Target: ketopantoate hydroxymethyltransferase from Paenibacillus, possibly a single domain of it: MITASVMHELSAHIHGKIAKVVLNGKFEITQFRVKQVTNALVELEYLIPANAVDSVTLIELRDAQNGVISTNHVFVPVPSDTLITQQISVKEVG
Starting binder, a minibinder of 67 residues: MKKKKKKKRYRYRLINELVFKTEDDVYKFLDFLIENDFSDKEFNLEKAPKGGAKYNTSKFSKEEEEE

Structure prediction before any mutation:
Amino acid sequence: MITASVMHELSAHIHGKIAKVVLNGKFEITQFRVKQVTNALVELEYLIPANAVDSVTLIELRDAQNGVISTNHVFVPVPSDTLITQQISVKEVG
Amino acid sequence: MKKKKKKKRYRYRLINELVFKTEDDVYKFLDFLIENDFSDKEFNLEKAPKGGAKYNTSKFSKEEEEE
Repeated sequence: MITASVMHELSAHIHGKIAKVVLNGKFEITQFRVKQVTNALVELEYLIPANAVDSVTLIELRDAQNGVISTNHVFVPVPSDTLITQQISVKEVG
Repeated sequence: MKKKKKKKRYRYRLINELVFKTEDDVYKFLDFLIENDFSDKEFNLEKAPKGGAKYNTSKFSKEEEEE
């Protein structure tokens, strides 16, 4: 059994590293509507402005040194302002 | 251009999971994160050491809520 405090410690570390979102390798979002950690769940919410990109095919979470933390290949059309709710969940097997 | 017709706001959910078998595996992952930069390698949360992270698909949800 993995203790809740250890799971939180990892989750908090990941949360602390996240500094920005980069769309399609180019468009940076540094303002988060939500950026929080609760127990073993990192929660992010950010807005993709309608004029930023036509569609999103790559979402990266990066740290302050531009190191890539998370890479997600997606297809998100952006016909208007679009919210992304992103969660990173730390779990025990089984 | 019909981008702003109804003030609809679209929302997408993106879910990533890191899954571990043992507490030691969590500490090893923590040590790895502390020692290693996430720079330029496809080393990210999906590439955990053994027992490790599972990437999950993004989910598509249409939001019809006000802003």

Every structure and every effect on binding described here is a structure model's computed estimate, reasonable perhaps, but never checked by measurement.

## Trial 1: positions 27, 41 and 42

Q: The first trial makes three substitutions in the starting binder: Y27R on its first helix, and K41I and E42Q in a loop. How does the design rank?

A: It ranks about level with the start, so the starting binder remains the working design. Tyr27 rests against the target's Val6. Arg27 makes only slight contact with Val6 and Glu9. Neither Lys41 nor Glu42 has a steady partner on the target, and their replacements only graze it, near Val68, Ile69 and Thr71. Arginine could in principle pair with the acidic Glu9, but no salt bridge forms here, which may be why nothing is gained.

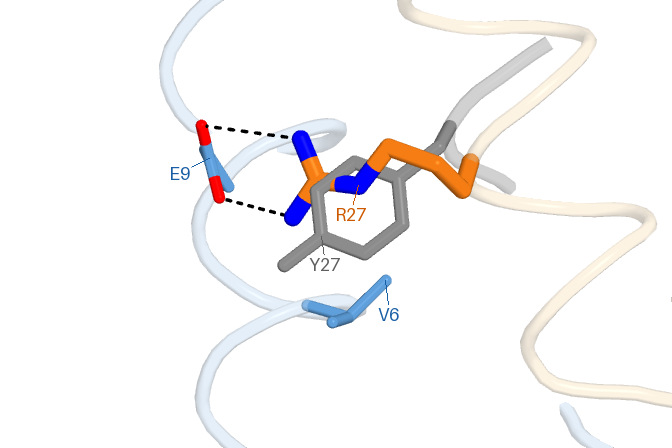
Close-up of Y27R, with the old side chain in gray, the new one in orange and the target's Val6 and Glu9 in blue. In every panel, a dashed line is a polar contact in that particular model; the text follows the consensus of the predictions, so the two can differ.

## Trial 2: positions 12, 20 and 45

Q: What follows from Y12Q and F20Y on the binder's first strand, together with L45I on its second helix?

A: Computed binding goes down, and the three substitutions are dropped. Tyr12 lies across the target's Val76, Thr82 and Ile84; Gln12 keeps its backbone hydrogen bonds but loses touch with Thr82. Leu45 reaches Ile14, Ile69 and Ile88, whereas Ile45 keeps only Ile69 and adds Ser70. Tyr20 holds the same contacts as Phe20. A likely reason for the drop is the loss of nonpolar contact at 12 and 45, though the trial cannot divide the blame.

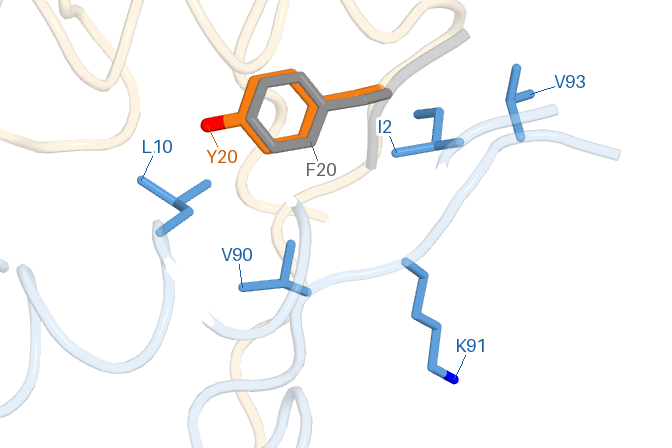
Close-up of F20Y, with the target's Ile2, Leu10, Val90, Lys91 and Val93.

## Trial 3: positions 10 and 16

Q: Y10L and N16Y both fall on the binder's first strand. Does the working design tolerate them?

A: No: the pair ranks far worse, and the model no longer places the binder with confidence, so there are no new contacts to read. In the working design, Tyr10 touches the target's Pro79 and pairs through its backbone with Leu83. Asn16 hydrogen-bonds to Asn72 and Gln86, lies against Ile88, and pairs through its backbone with Gln87 and Ser89. Tyrosine is much larger than asparagine and may not fit at 16, but Y10L could equally be at fault. The working design is unchanged.

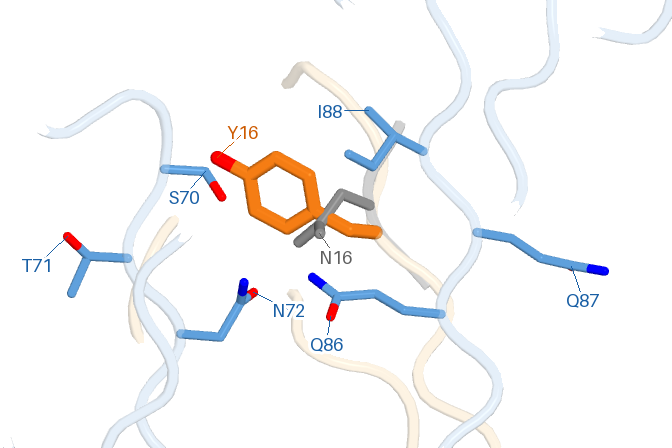
Close-up of N16Y, with the target's Ser70, Thr71, Asn72, Gln86, Gln87 and Ile88.

## Trial 4: position 15

Q: I15T stands alone, on the first strand. What does a smaller, more polar side chain do there?

A: Very little: predicted affinity is essentially unchanged, and Ile15 stays. Both side chains only brush the target's Gln87, which probably explains the flat result. Elsewhere, the binder's Asp37 gains a salt bridge with the target's Lys17 and Phe43 meets Ile69, while Phe38 loses its contacts with Gly67 and Ile69.

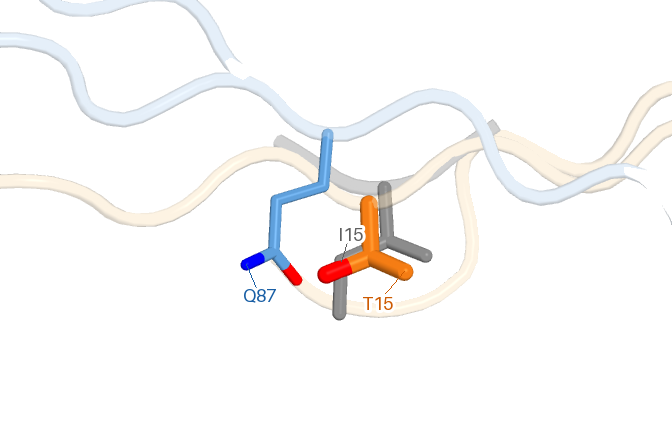
Close-up of I15T, with the target's Gln87.

## Trial 5: positions 5, 16 and 27

Q: This trial combines K5N in the binder's leading loop, N16T on the first strand and Y27R on the first helix. Where does it rank?

A: It ranks better, and all three substitutions carry forward into a new working design. Position 5 has no steady contact before or after. Thr16 gives up the side-chain hydrogen bonds to the target's Asn72 and Gln86, yet keeps its contact with Ile88 and its backbone pairing. Arg27 now forms a salt bridge with Glu9, which it did not manage in trial 1. That pairing of opposite charges is a plausible source of the gain, but the three changes arrive together and none can claim it alone.

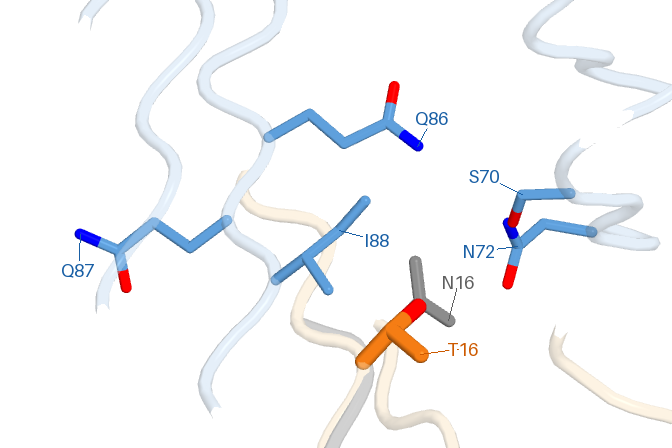
Close-up of N16T, with the target's Ser70, Asn72, Gln86, Gln87 and Ile88.

## Trial 6: position 42

Q: E42Q returns, this time by itself. What does removing this loop residue's negative charge do?

A: The ranking hardly moves, so Glu42 stays in the working design. Neither glutamate nor glutamine has a steady contact with the target, which is probably why the exchange is neutral.

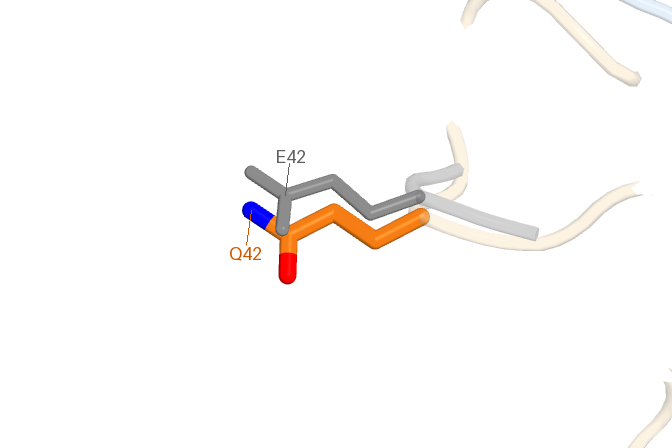
Close-up of E42Q, with no target residue close enough to be drawn.

## Trial 7: positions 23 and 60

Q: E23K reverses a charge on the first helix, and F60L trims an aromatic ring on the third strand. How does the pair fare?

A: Predicted affinity decreases, and both are left out. Glu23 hydrogen-bonds to the target's Thr3, to its backbone as well as its side chain, and lies against Ile2 and Val6. Lys23 loses all of this and touches only Met1. Leu60 keeps Phe60's contacts with Val74 and Val76. The contacts therefore point to position 23, where a positive charge seems a poor stand-in for glutamate, though F60L is not tested separately.

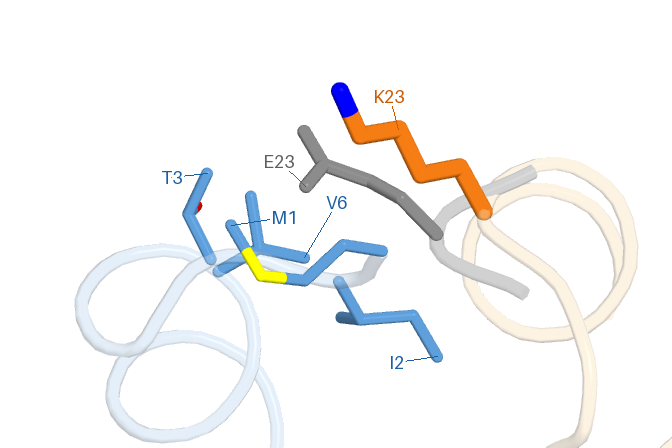
Close-up of E23K, with the target's Met1, Ile2, Thr3 and Val6.

## Trial 8: positions 18, 44 and 51

Q: L18I reshapes a nonpolar side chain on the first strand, while N44A and G51L alter two loops. Does the combination shift the ranking?

A: Not noticeably, and the working design stays as it is. Leu18 touches the target's Ile88; Ile18 loses that contact but keeps the backbone hydrogen bonds to Ser89 and Lys91. Asn44 contacts Ile69 and hydrogen-bonds to Thr71, while the smaller Ala44 merely grazes Val68 and Ile69. Position 51 has no steady contact either way. On contacts alone a drop might be expected, so the level result is not explained.

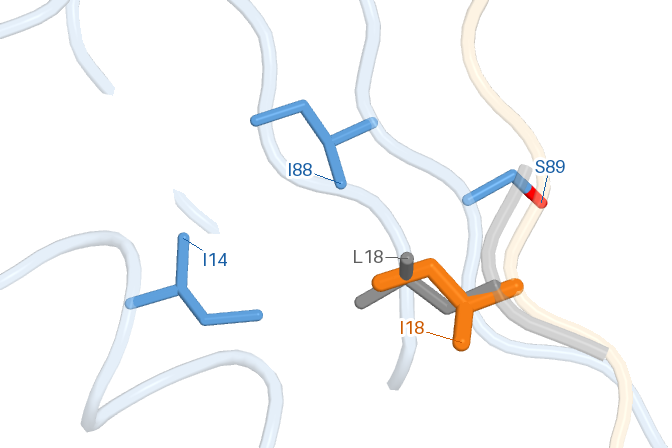
Close-up of L18I, with the target's Ile14, Ile88 and Ser89.

## Trial 9: positions 15 and 27

Q: I15Y places a large aromatic ring on the first strand, and R27H swaps one basic residue for another on the first helix. What happens?

A: Computed binding goes down sharply, the binder's placement becomes uncertain, and the working design keeps Ile15 and Arg27. Ile15 has little contact with the target's Gln87, but Arg27 holds a salt bridge with Glu9. Histidine is usually uncharged near neutral pH, so it may pair less well with Glu9. The bulk of Tyr15 is another possible cause, and the trial does not separate them.

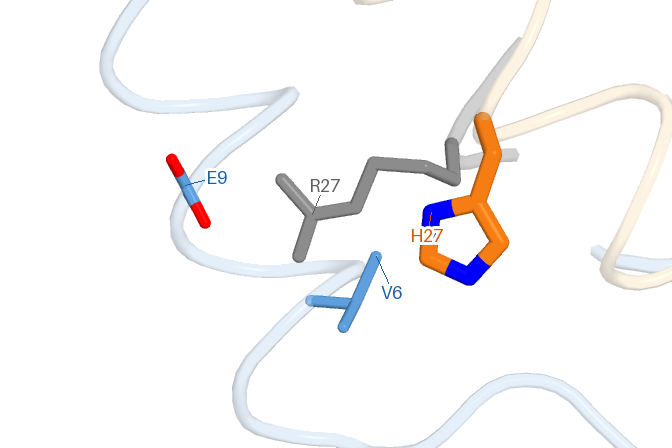
Close-up of R27H, with the target's Val6 and Glu9.

## Trial 10: position 49

Q: P49A is a single substitution on the second helix, at a residue with no steady contact to the target. Can it matter?

A: It does: the design ranks better, and Ala49 joins the working design. The contacts do not say why. Position 49 still touches nothing on the target, and the binder's Thr16, Leu18 and Leu45 all lose their contact with the target's Ile88. An effect within the binder itself is possible, but nothing here shows it.

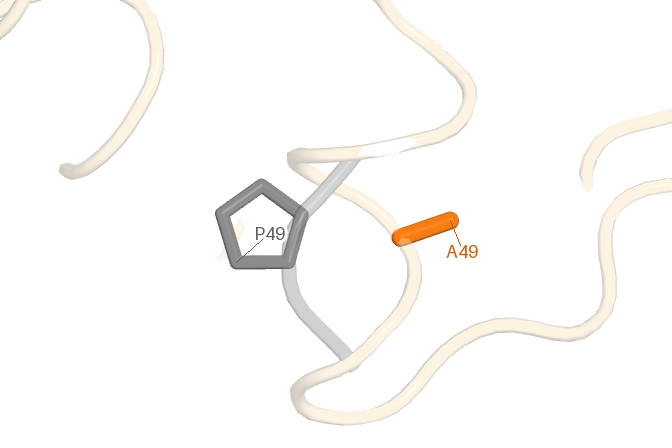
Close-up of P49A, with the old binder laid onto the new pose and no target residue close enough to be drawn.

## Trial 11: positions 18 and 42

Q: L18I and E42Q have each appeared before. What do they do together in the current working design?

A: Predicted affinity increases, and both are carried forward. Ile18 now rests against the target's Ile88, a contact Leu18 lacks in this working design, and the backbone hydrogen bonds to Ser89 and Lys91 persist. Gln42 still has no steady contact. Added nonpolar contact at 18 may be the reason. E42Q was neutral alone in trial 6, which leans the same way, but that was before P49A, so the credit stays unsettled.

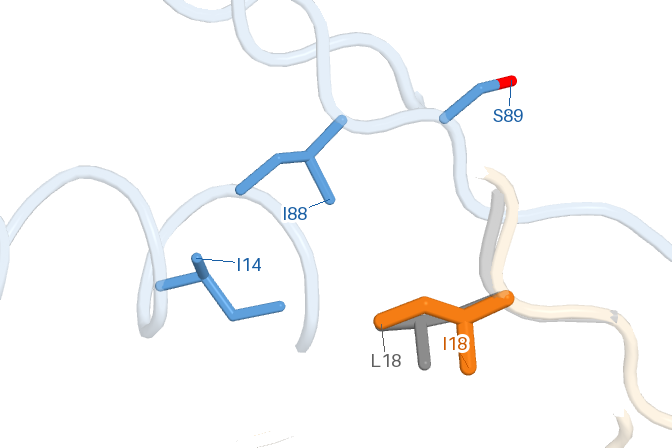
Close-up of L18I, with the target's Ile14, Ile88 and Ser89.

## Trial 12: positions 8 and 41

Q: K8N and K41Y each remove a positive charge from a binder loop. How does the design respond?

A: It ranks far worse, with no trustworthy placement on the target, and both lysines stay. Lys8 only skims the target's Ser80, and Lys41 has no steady partner. With so little contact to lose, the contacts leave the size of the fall unexplained.

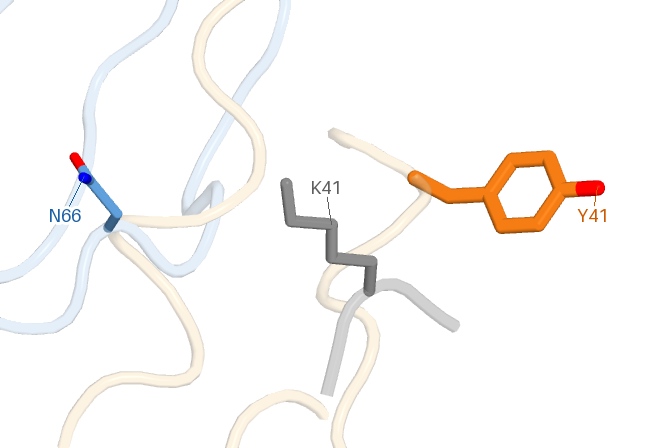
Close-up of K41Y, with the variant laid onto the earlier design's pose and the target's Asn66.

## Trial 13: positions 20 and 30

Q: F20K on the first strand and L30H on the first helix both replace nonpolar side chains with polar ones. What is the result?

A: Computed binding drops steeply, the model loses its confident placement, and the working design is kept. Phe20 lies against the target's Leu10 and Val90, and Leu30 covers Glu9, Leu10 and His13. A charged lysine is probably ill suited to the nonpolar surface around Leu10 and Val90. L30H may contribute too, since the two changes come together.

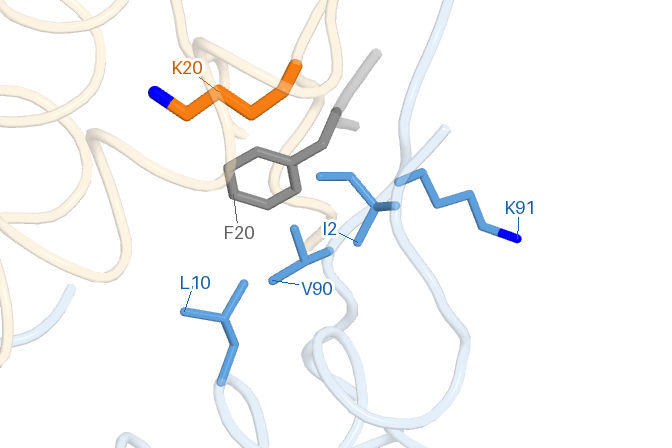
Close-up of F20K, with the target's Ile2, Leu10, Val90 and Lys91.

## Trial 14: positions 12 and 44

Q: Y12F removes only a hydroxyl group from the first strand, and N44L makes a loop residue nonpolar. Is the pair accepted?

A: It is not: the variant ranks far worse, and Tyr12 and Asn44 remain. Yet the modelled contacts look intact. Phe12 still touches the target's Val76, Thr82 and Ile84 and keeps its backbone pairing with Leu83 and Thr85, while Leu44 gains contact with Ile69. Nothing in these contacts accounts for the fall, and neither substitution can be singled out.

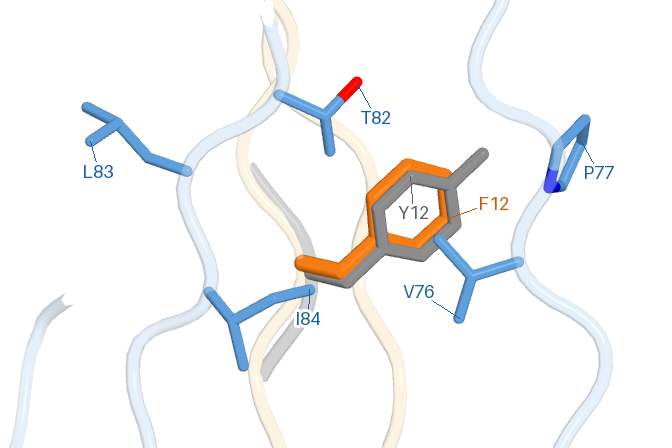
Close-up of Y12F, with the target's Val76, Pro77, Thr82, Leu83 and Ile84.

## Trial 15: positions 15, 40 and 41

Q: I15T comes back with two loop changes, D40N and K41I. Where does this trio land?

A: It lands far below the working design, without a confident placement, and is set aside. Ile15 barely meets the target's Gln87, and neither Asp40 nor Lys41 has a steady contact. I15T alone was neutral in trial 4, though in an earlier design. The contacts offer no explanation, and the trio cannot be untangled here.

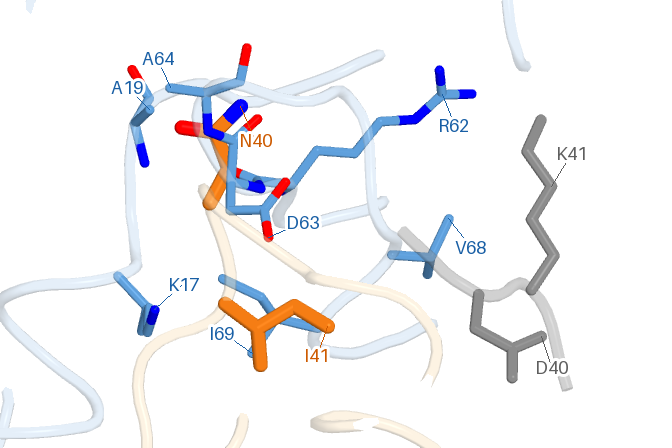
Close-up of K41I and D40N, with the variant laid onto the earlier design's pose and the target's Lys17, Ala19, Arg62, Asp63, Ala64, Val68 and Ile69.

## Trial 16: position 41

Q: K41I is now tried alone. Does this loop position matter without its companions?

A: In the prediction it matters a great deal: the design ranks far worse, its placement is lost, and Lys41 stays. This is puzzling, because Lys41 has no steady contact with the target, and K41I was harmless alongside Y27R and E42Q in trial 1. The effect seems to depend on the rest of the sequence, for reasons the contacts do not reveal.

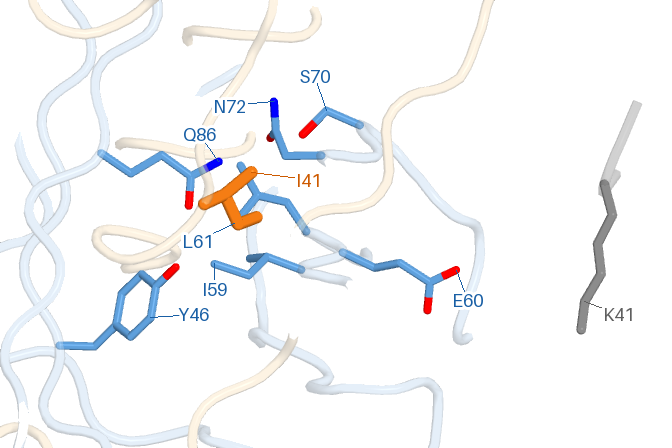
Close-up of K41I, with the variant laid onto the earlier design's pose and the target's Tyr46, Ile59, Glu60, Leu61, Ser70, Asn72 and Gln86.

## Trial 17: positions 17, 18 and 23

Q: E17D and E23D shorten two acidic side chains, and I18F enlarges a nonpolar one. How does the trio compare?

A: Predicted affinity decreases by a large margin, no confident placement remains, and none of the three is kept. Glu17 forms a salt bridge with the target's Lys91, Ile18 rests against Ile88, and Glu23 hydrogen-bonds to Thr3. Aspartate keeps the charge but is shorter, so it may reach these partners less well. The larger Phe18 could also be responsible.

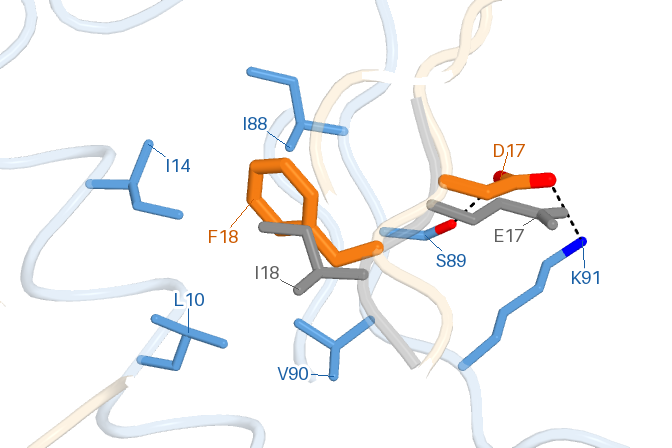
Close-up of I18F and E17D, with the target's Leu10, Ile14, Ile88, Ser89, Val90 and Lys91.

## The final design

Q: Which design stands at the end?

A: The working design from trial 11 does, carrying K5N, N16T, L18I, Y27R, E42Q and P49A. It ranks far better than the starting binder, and its interface is confidently predicted.

Final binder: MKKKNKKKRYRYRLITEIVFKTEDDVRKFLDFLIENDFSDKQFNLEKAAKGGAKYNTSKFSKEEEEE

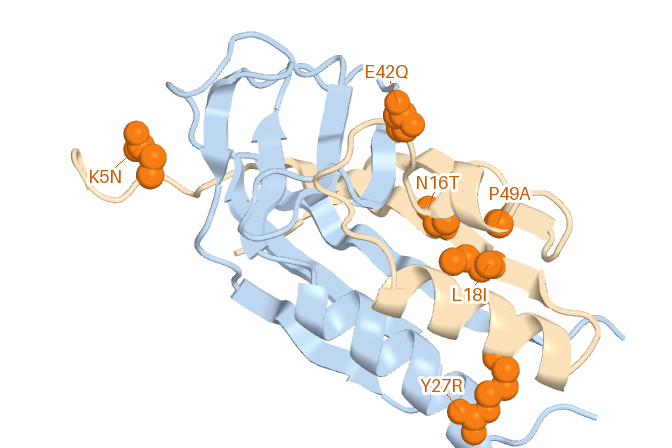
The whole final complex, with the target in pale blue, the binder in pale orange and the side chains that differ from the start as orange spheres.

## What this target wants

Q: Which binder positions carry the interface, and what does each need?

A: The predictions favor a first strand that pairs, backbone to backbone, with the target's stretch from Leu83 to Val93. Along it, they favor tyrosine at 12 and phenylalanine at 20 against nonpolar surface, a small threonine at 16, and isoleucine at 18 facing Ile88. Charges should match: Arg11 with the target's Glu45, Glu17 with Lys91, and Arg27 with Glu9. Glu23 suits Thr3. On the first helix, Val26, Phe29 and Leu30 cover the area around Leu10, while Phe38 and Leu45 meet Ile69. Of these, Arg11, Val26, Phe29 and Phe38 rest on contacts alone, as no trial changes them.

Q: What is best avoided?

A: The predictions disfavor lysine at 23, lysine at 20 and large aromatic rings at 15, 16 or 18, although each was tried only in company. Position 15 tolerates threonine in one design, so its exact side chain may matter less than its bulk. Lys41 is best left alone in the final design, where K41I by itself is costly. That result, like the gain from P49A, is a reminder that a residue without target contacts can still change the prediction.